Antibody Fv variants against GroES

Target, a eukaryotic GroES protein: MAKRLIPLLDRVLVEKIVAPTKSVGGIILPESAVSKINEAKVLAVGPGRRAAQNGDLIPMGVKVGDSVLLPDYGGQKVDLGDKDKELFLYSDQEILGVVESN

Starting Fv, numbered sequentially along each chain: VH: QVQLQQSGPRLVRPSQTLSLTCAISGDSIKDDFVGWSWIRQSPSRGLEWLGRTEFLYGWFDDYAVSVKSRITVNPDTSRNQFTLQLNSVTPEDTALYYCARQRYVGTYASWYFDYWGQGTLVTVSS VL: QSALTQPASVSGSPGQSITISCTGTSSDVGGINSVSWYQQHPDKAPKVLLYEVNKRPSGVSSRFSGSKSGNTASLTISGLQAEDQADYHCSSETRSGETVFGGGTKLTVL

Computed backbone of the complex, before any changes:
Amino acid sequence: MAKRLIPLLDRVLVEKIVAPTKSVGGIILPESAVSKINEAKVLAVGPGRRAAQNGDLIPMGVKVGDSVLLPDYGGQKVDLGDKDKELFLYSDQEILGVVESN
Amino acid sequence: QVQLQQSGPRLVRPSQTLSLTCAISGDSIKDDFVGWSWIRQSPSRGLEWLGRTEFLYGWFDDYAVSVKSRITVNPDTSRNQFTLQLNSVTPEDTALYYCARQRYVGTYASWYFDYWGQGTLVTVSS
Amino acid sequence: QSALTQPASVSGSPGQSITISCTGTSSDVGGINSVSWYQQHPDKAPKVLLYEVNKRPSGVSSRFSGSKSGNTASLTISGLQAEDQADYHCSSETRSGETVFGGGTKLTVL
Repeated sequence: MAKRLIPLLDRVLVEKIVAPTKSVGGIILPESAVSKINEAKVLAVGPGRRAAQNGDLIPMGVKVGDSVLLPDYGGQKVDLGDKDKELFLYSDQEILGVVESN
Repeated sequence: QVQLQQSGPRLVRPSQTLSLTCAISGDSIKDDFVGWSWIRQSPSRGLEWLGRTEFLYGWFDDYAVSVKSRITVNPDTSRNQFTLQLNSVTPEDTALYYCARQRYVGTYASWYFDYWGQGTLVTVSS
Repeated sequence: QSALTQPASVSGSPGQSITISCTGTSSDVGGINSVSWYQQHPDKAPKVLLYEVNKRPSGVSSRFSGSKSGNTASLTISGLQAEDQADYHCSSETRSGETVFGGGTKLTVL
């Protein structure tokens, strides 16, 4: 049974998109031909950090449902009982950008 | 167009289990960022949300405290439908039952109902 | 006992504006920012009018608008028409993730 995670501060729970290892015809691609896919889907978003000078809530840069581009490293892999998912926590500041679909 | 079609018995005896089914068309029960809910309506209590199931990275259920000990909402992905089971019913469970889709909005669990089933009047009596 | 309080009834004449209130009765009902409004005609399922206080889904008339002040959200119906005669329900989320409804308001168009 999967566990619900509620991110704190500016943390964002994402599901990474797994890179394909086979071509359309089912031929296993060599590692050098597989493009690195650093896109992820935002599953949950923390409330945001508060500004040190006045305590105001700093708005999050992403929202639930966004496709985002991640850096090559960082993030914390999490296991929530979901076995088939690649789930990670990132800070809002670590996320490189929102990728628009269509 | 999303449509929710309800089915199930209209008369249930006290102490039995009320079971209703909601079939979904125009959407998948595993669709992202929606939940599948049961609501009931009676003259004495008005609209009363009972429970919700949602799929995200797993199935998550939330139930109203008033019925939490007696309720189960079960998704059925192969039939693209979800069911209400309410155990140990009494005449006070007599109500018009709706299924509905809840759409998740905002940063936190904030929901609104955008599609509703047709309603099923369930009478609990001997 | 509802955690959201609505007046039992309101009335207005065609062409007028009316306002229906929805007041949270405890601090653990989620922020009034999550309030949604539903219209329900007799023998019909409810239909969403507004969500997150003042946001209107596609297909909902601009005569329906929403606002908040303190712990009270308001639905305003401008240019009142006979077909607006219905029950109106507000809804919000508790901190524990439950969805709650107000008691409902019967609108009569005179």

All structures and outcomes here were computed rather than measured, with each effect derived by comparing predicted interfaces.

1. Were glutamine adopted in place of VH Tyr57, the predicted hold on the target would be far weaker. The tyrosine had lain against target Ala2, Lys3, Leu13, Leu43, Leu80, Lys85 and Leu87 and hydrogen-bonded to the backbone of Lys3 and Leu5. The candidate could not be placed reliably, but glutamine probably suited this leucine-rich patch poorly. The starting design remained the incumbent.

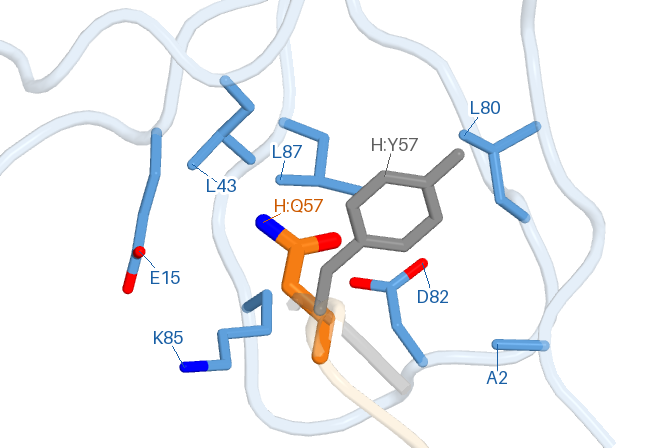
Glutamine (orange) in place of VH Tyr57 (gray), overlaid on the incumbent's pose near target Leu43, Leu80 and Leu87 (blue). Here and below, any dashes link polar atoms that lie close in one sampled model; a bond that most other predictions lack is treated as absent in the text.

2. Leucine in place of VH Asp32, tryptophan in place of VH Tyr57, leucine in place of VH Tyr104 and asparagine in place of VH Tyr108: predicted binding deteriorated sharply versus the incumbent. Leucine could not keep Asp32's salt bridge to target Lys41, and the rings that had touched target Val64 and Pro47 were gone. With no dependable pose, no single cause could be identified.

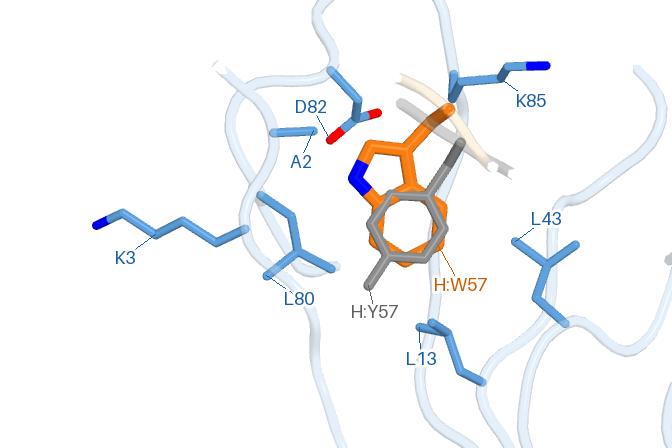
Tryptophan in place of VH Tyr57, overlaid on the incumbent's pose near target Leu13, Leu43 and Leu80.

3. The computed verdict on serine in place of VH Phe60, arginine in place of VH Tyr104, serine in place of VH Thr107 and glycine in place of VH Ser110 was greatly reduced binding. Phe60 had covered target Ala2, Lys3 and Arg4, and Tyr104 had met target Val64, while the other two made little or no contact. Losing the rings was a plausible cause, although the candidate's placement was uncertain.

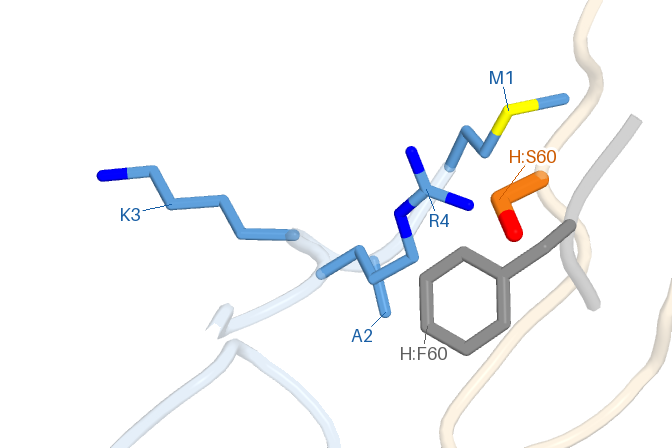
Serine in place of VH Phe60, with target Ala2, Lys3 and Arg4.

4. The predicted binding outcome for leucine in place of VL Gly97, against the incumbent, was a gain. Glycine had made no lasting contact, whereas leucine rested against target Arg4, presumably along its aliphatic stem. A backbone hydrogen bond also appeared between VH Gly106 and target Val64. This candidate became the incumbent.

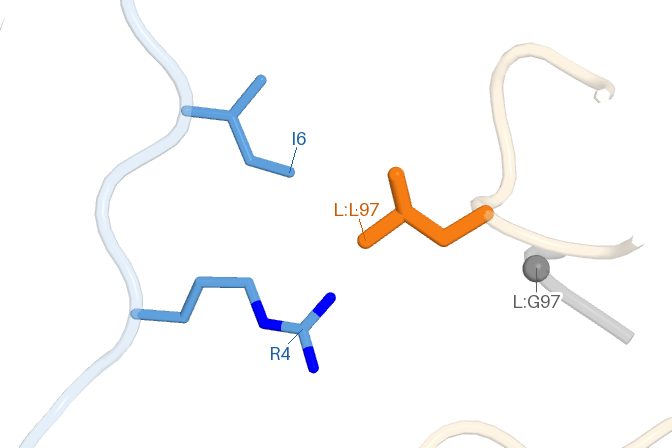
Leucine in place of VL Gly97, with target Arg4 and Ile6.

5. With aspartate in place of VH Phe33, glutamine in place of VH Tyr57, methionine in place of VH Gly106 and valine in place of VL Leu97, the target was expected to be held far more weakly. Phe33 had contacted target Lys41, Leu43, Val64 and Gly65. No trustworthy pose emerged, and the set included the glutamine that had been damaging alone in candidate 1.

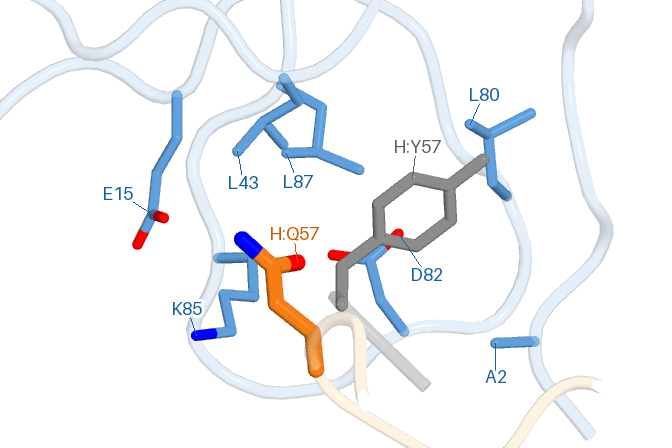
Glutamine in place of VH Tyr57, overlaid on the incumbent's pose near target Leu80, Lys85 and Leu87.

6. Isoleucine in place of VH Leu56: modelled binding deteriorated versus the incumbent. Leucine had sat against target Leu43, but isoleucine only grazed it, and VH Phe33 lost its own contact there. Branching closer to the backbone apparently spoiled the fit despite similar hydrophobicity.

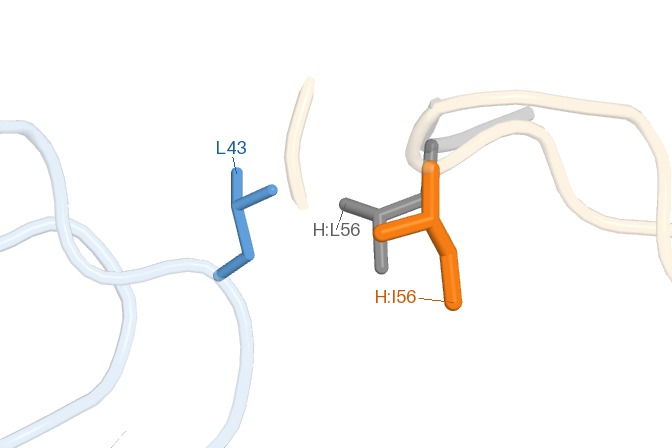
Isoleucine in place of VH Leu56, with target Leu43.

7. The verdict on glutamate in place of VH Asp32 and glutamine in place of VH Tyr104 was improved predicted binding. The salt bridge to target Lys41 and the contact with target Val64 both survived. VH Asp61 gained a backbone hydrogen bond to target Arg4, and VH Thr107 settled against target Val45. These gains may have outweighed VH Phe33 leaving target Lys41 and VL Arg95 approaching the like-charged target Arg50. Both substitutions were carried forward.

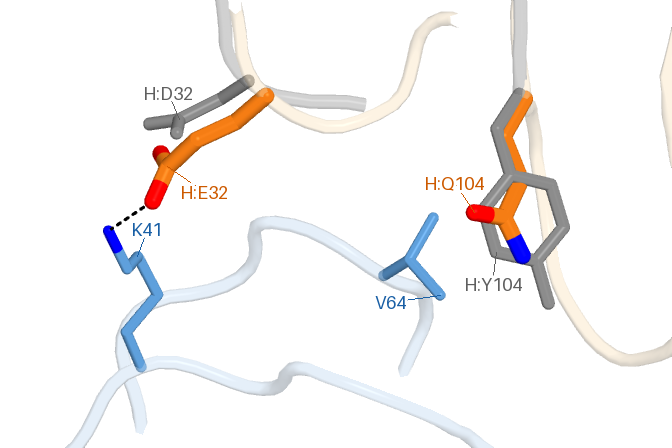
Glutamate in place of VH Asp32 and glutamine in place of VH Tyr104, with target Lys41 and Val64.

8. The computed binding outcome for phenylalanine in place of VH Gly58 and tyrosine in place of VH Phe60 was a large loss against the incumbent. Glycine had only brushed target Ala2, while phenylalanine reached Ala2, Leu80, Gly81 and Asp82. VH Tyr60 hydrogen-bonded to the target Lys3 backbone, but VH Tyr57 lost that same bond. Both tyrosines lacked contact with target Ala2, and VH Leu56 left target Leu43. The added bulk seemed to displace more useful contacts.

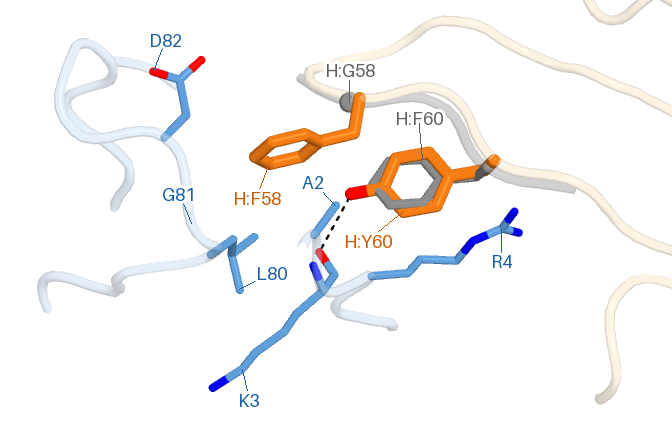
Phenylalanine in place of VH Gly58 and tyrosine in place of VH Phe60, with target Ala2, Lys3 and Leu80.

9. Were isoleucine adopted in place of VH Gly58 and glutamate in place of VH Gly106, the predicted hold would be far weaker. Glutamate kept the backbone bond to target Val64. Isoleucine took up contact with target Ala2 as VH Tyr57 lost it, VH Asp61 lost its bond to target Arg4, and VH Tyr108 left target Gly46. This again suggested crowding at VH position 58, though neither substitution was tested alone.

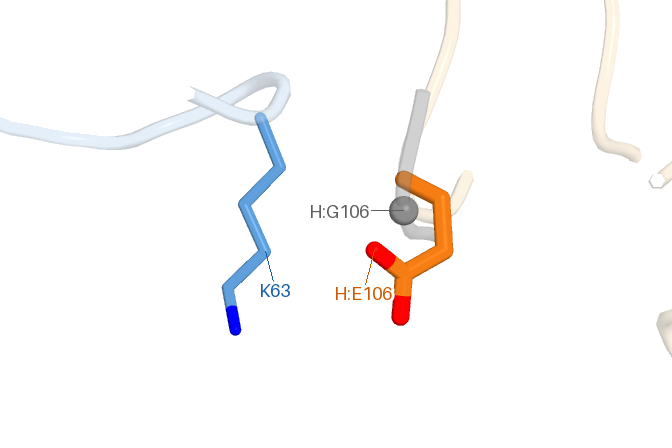
Glutamate in place of VH Gly106, with target Lys63.

10. Serine in place of VH Phe60 and leucine in place of VL Ile32: computed binding fell steeply versus the incumbent. Serine retained contact with target Arg4 but not Ala2 or Lys3, and the hydrogen bonds from VH Tyr57 to Lys3 and VH Asp61 to Arg4 disappeared. New contacts elsewhere did not compensate. Neither residue at VL position 32 steadily touched the target, so the missing ring was the likelier cause.

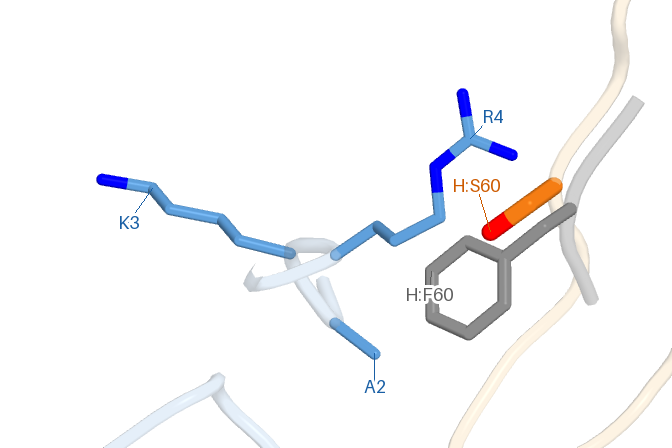
Serine in place of VH Phe60, beside target Ala2, Lys3 and Arg4.

11. The modelled verdict on aspartate in place of VH Glu32, phenylalanine in place of VH Tyr57, asparagine in place of VH Phe60 and serine in place of VL Thr99 was much reduced binding. The pose was too uncertain to read. Removing both the Tyr57 hydroxyl and the Phe60 ring plausibly undermined contact with the target's N-terminal segment.

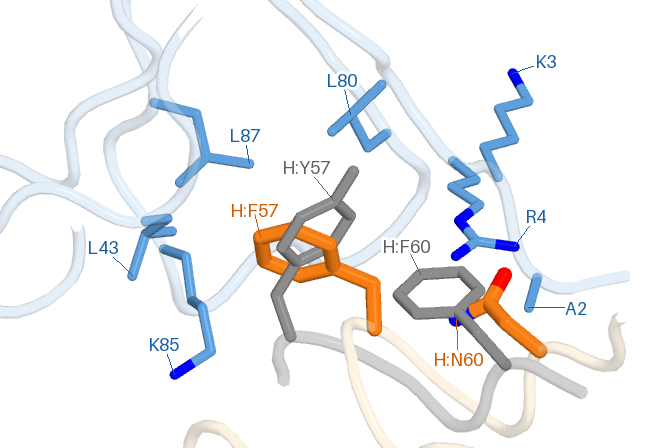
Phenylalanine in place of VH Tyr57 and asparagine in place of VH Phe60, with target Lys3, Arg4 and Leu43.

12. The predicted binding outcome for lysine in place of VH Asp31, isoleucine in place of VH Gly106, phenylalanine in place of VH Ala109 and glycine in place of VL Ile32 was a gain over the incumbent. Ile106 kept the backbone bond to target Val64 and added contact with Lys63. Phe109 reached target Ile6 and Pro47, where alanine had made no stable contact. VH Tyr108 shifted from target Gly46 and Pro47 to hydrogen-bond with Arg4, VH Thr107 met target Gly46, and VH Tyr57 left target Leu43. VH Lys31 made no steady contact and VL Gly32 only skimmed target Arg50 and Leu57, so added CDR-H3 packing was a plausible but unisolated explanation. All four were carried forward.

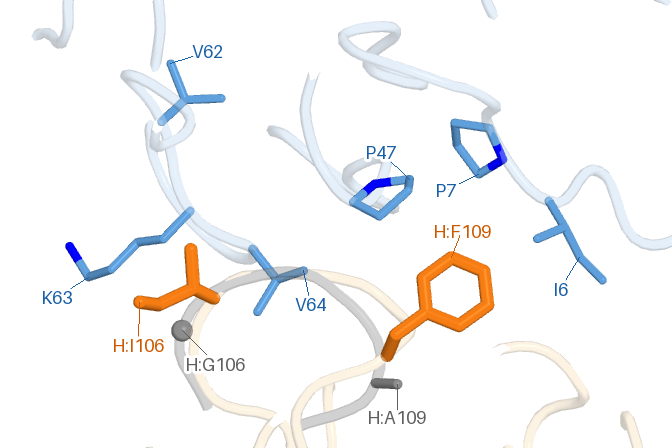
Isoleucine in place of VH Gly106 and phenylalanine in place of VH Ala109, with target Ile6, Pro47, Lys63 and Val64.

13. With asparagine in place of VH Phe33 and tryptophan in place of VH Phe60, the target was expected to be held far more weakly. Phe33 had covered target Leu43, Val64 and Gly65, and Phe60 target Ala2 through Arg4. Without a reliable pose, lost nonpolar contact could not be distinguished from an oversized ring.

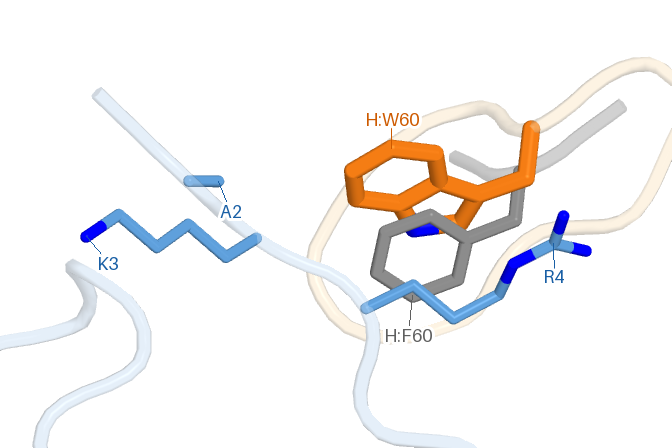
Tryptophan in place of VH Phe60, with target Ala2, Lys3 and Arg4.

14. Alanine in place of VH Val105 and phenylalanine in place of VL Leu97: predicted binding deteriorated versus the incumbent. Alanine, like valine, hardly met target Lys63 and Val64. Phenylalanine kept leucine's contact with target Ile6 and added Arg4, while VH Tyr108 lost Ile6. The contacts did not clearly explain the loss.

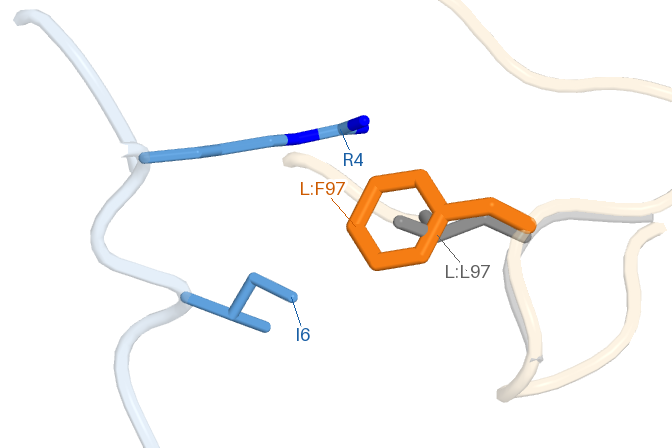
Phenylalanine in place of VL Leu97, with target Arg4 and Ile6.

15. The computed verdict on methionine in place of VH Tyr57 was reduced binding. Methionine touched target Leu43, Lys85 and Leu87, but gave up Ala2, Lys3, Leu13, Leu80, Asp82 and the backbone hydrogen bonds. VH Leu56 also left target Leu43, and VL Leu97 left target Ile6. A flexible nonpolar chain apparently replaced only part of tyrosine's role.

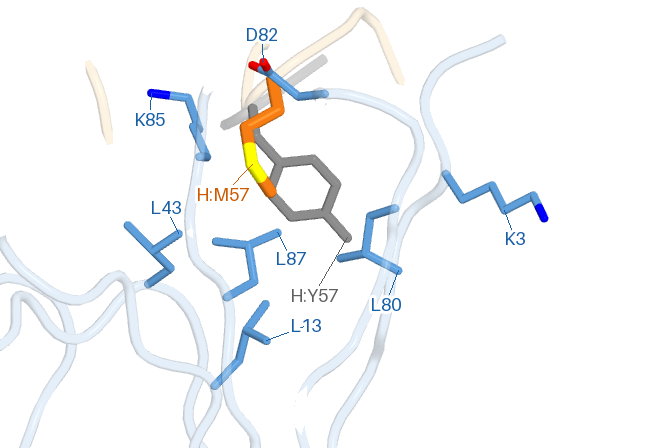
Methionine in place of VH Tyr57, with target Leu43, Lys85 and Leu87.

Candidate 12, which also carried the substitutions of candidates 4 and 7, ranked best, with a confidently modelled interface and far better predicted binding than the start.

Its sequence: VH: QVQLQQSGPRLVRPSQTLSLTCAISGDSIKKEFVGWSWIRQSPSRGLEWLGRTEFLYGWFDDYAVSVKSRITVNPDTSRNQFTLQLNSVTPEDTALYYCARQRQVITYFSWYFDYWGQGTLVTVSS VL: QSALTQPASVSGSPGQSITISCTGTSSDVGGGNSVSWYQQHPDKAPKVLLYEVNKRPSGVSSRFSGSKSGNTASLTISGLQAEDQADYHCSSETRSLETVFGGGTKLTVL

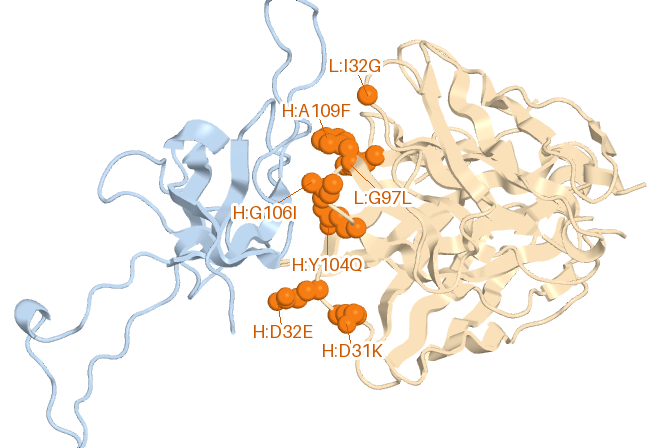
The final complex, with the target pale blue, the Fv pale orange and side chains that differ from the start as orange spheres.

The predictions favored tyrosine at VH 57, combining a ring against the target's leucines with hydrogen bonds to its N-terminal backbone. They also favored phenylalanine at VH 60 over target Ala2 through Arg4, and VH Leu56 and Phe33 against target Leu43. Acidic side chains met the target's basic ones, with VH Glu32 at Lys41 and VH Glu54 and Asp62 at Arg4. The preferred CDR-H3 made backbone bonds to target Val45 and Val64 and carried nonpolar VH Ile106 and Phe109, with VL Leu97 joining Phe109 at target Ile6.

The predictions disfavored replacing VH Tyr57 or putting isoleucine at VH 56. On the evidence of combined substitutions only, they also disfavored bulk at VH 58, polar residues at VH 33 and every tested replacement of VH Phe60.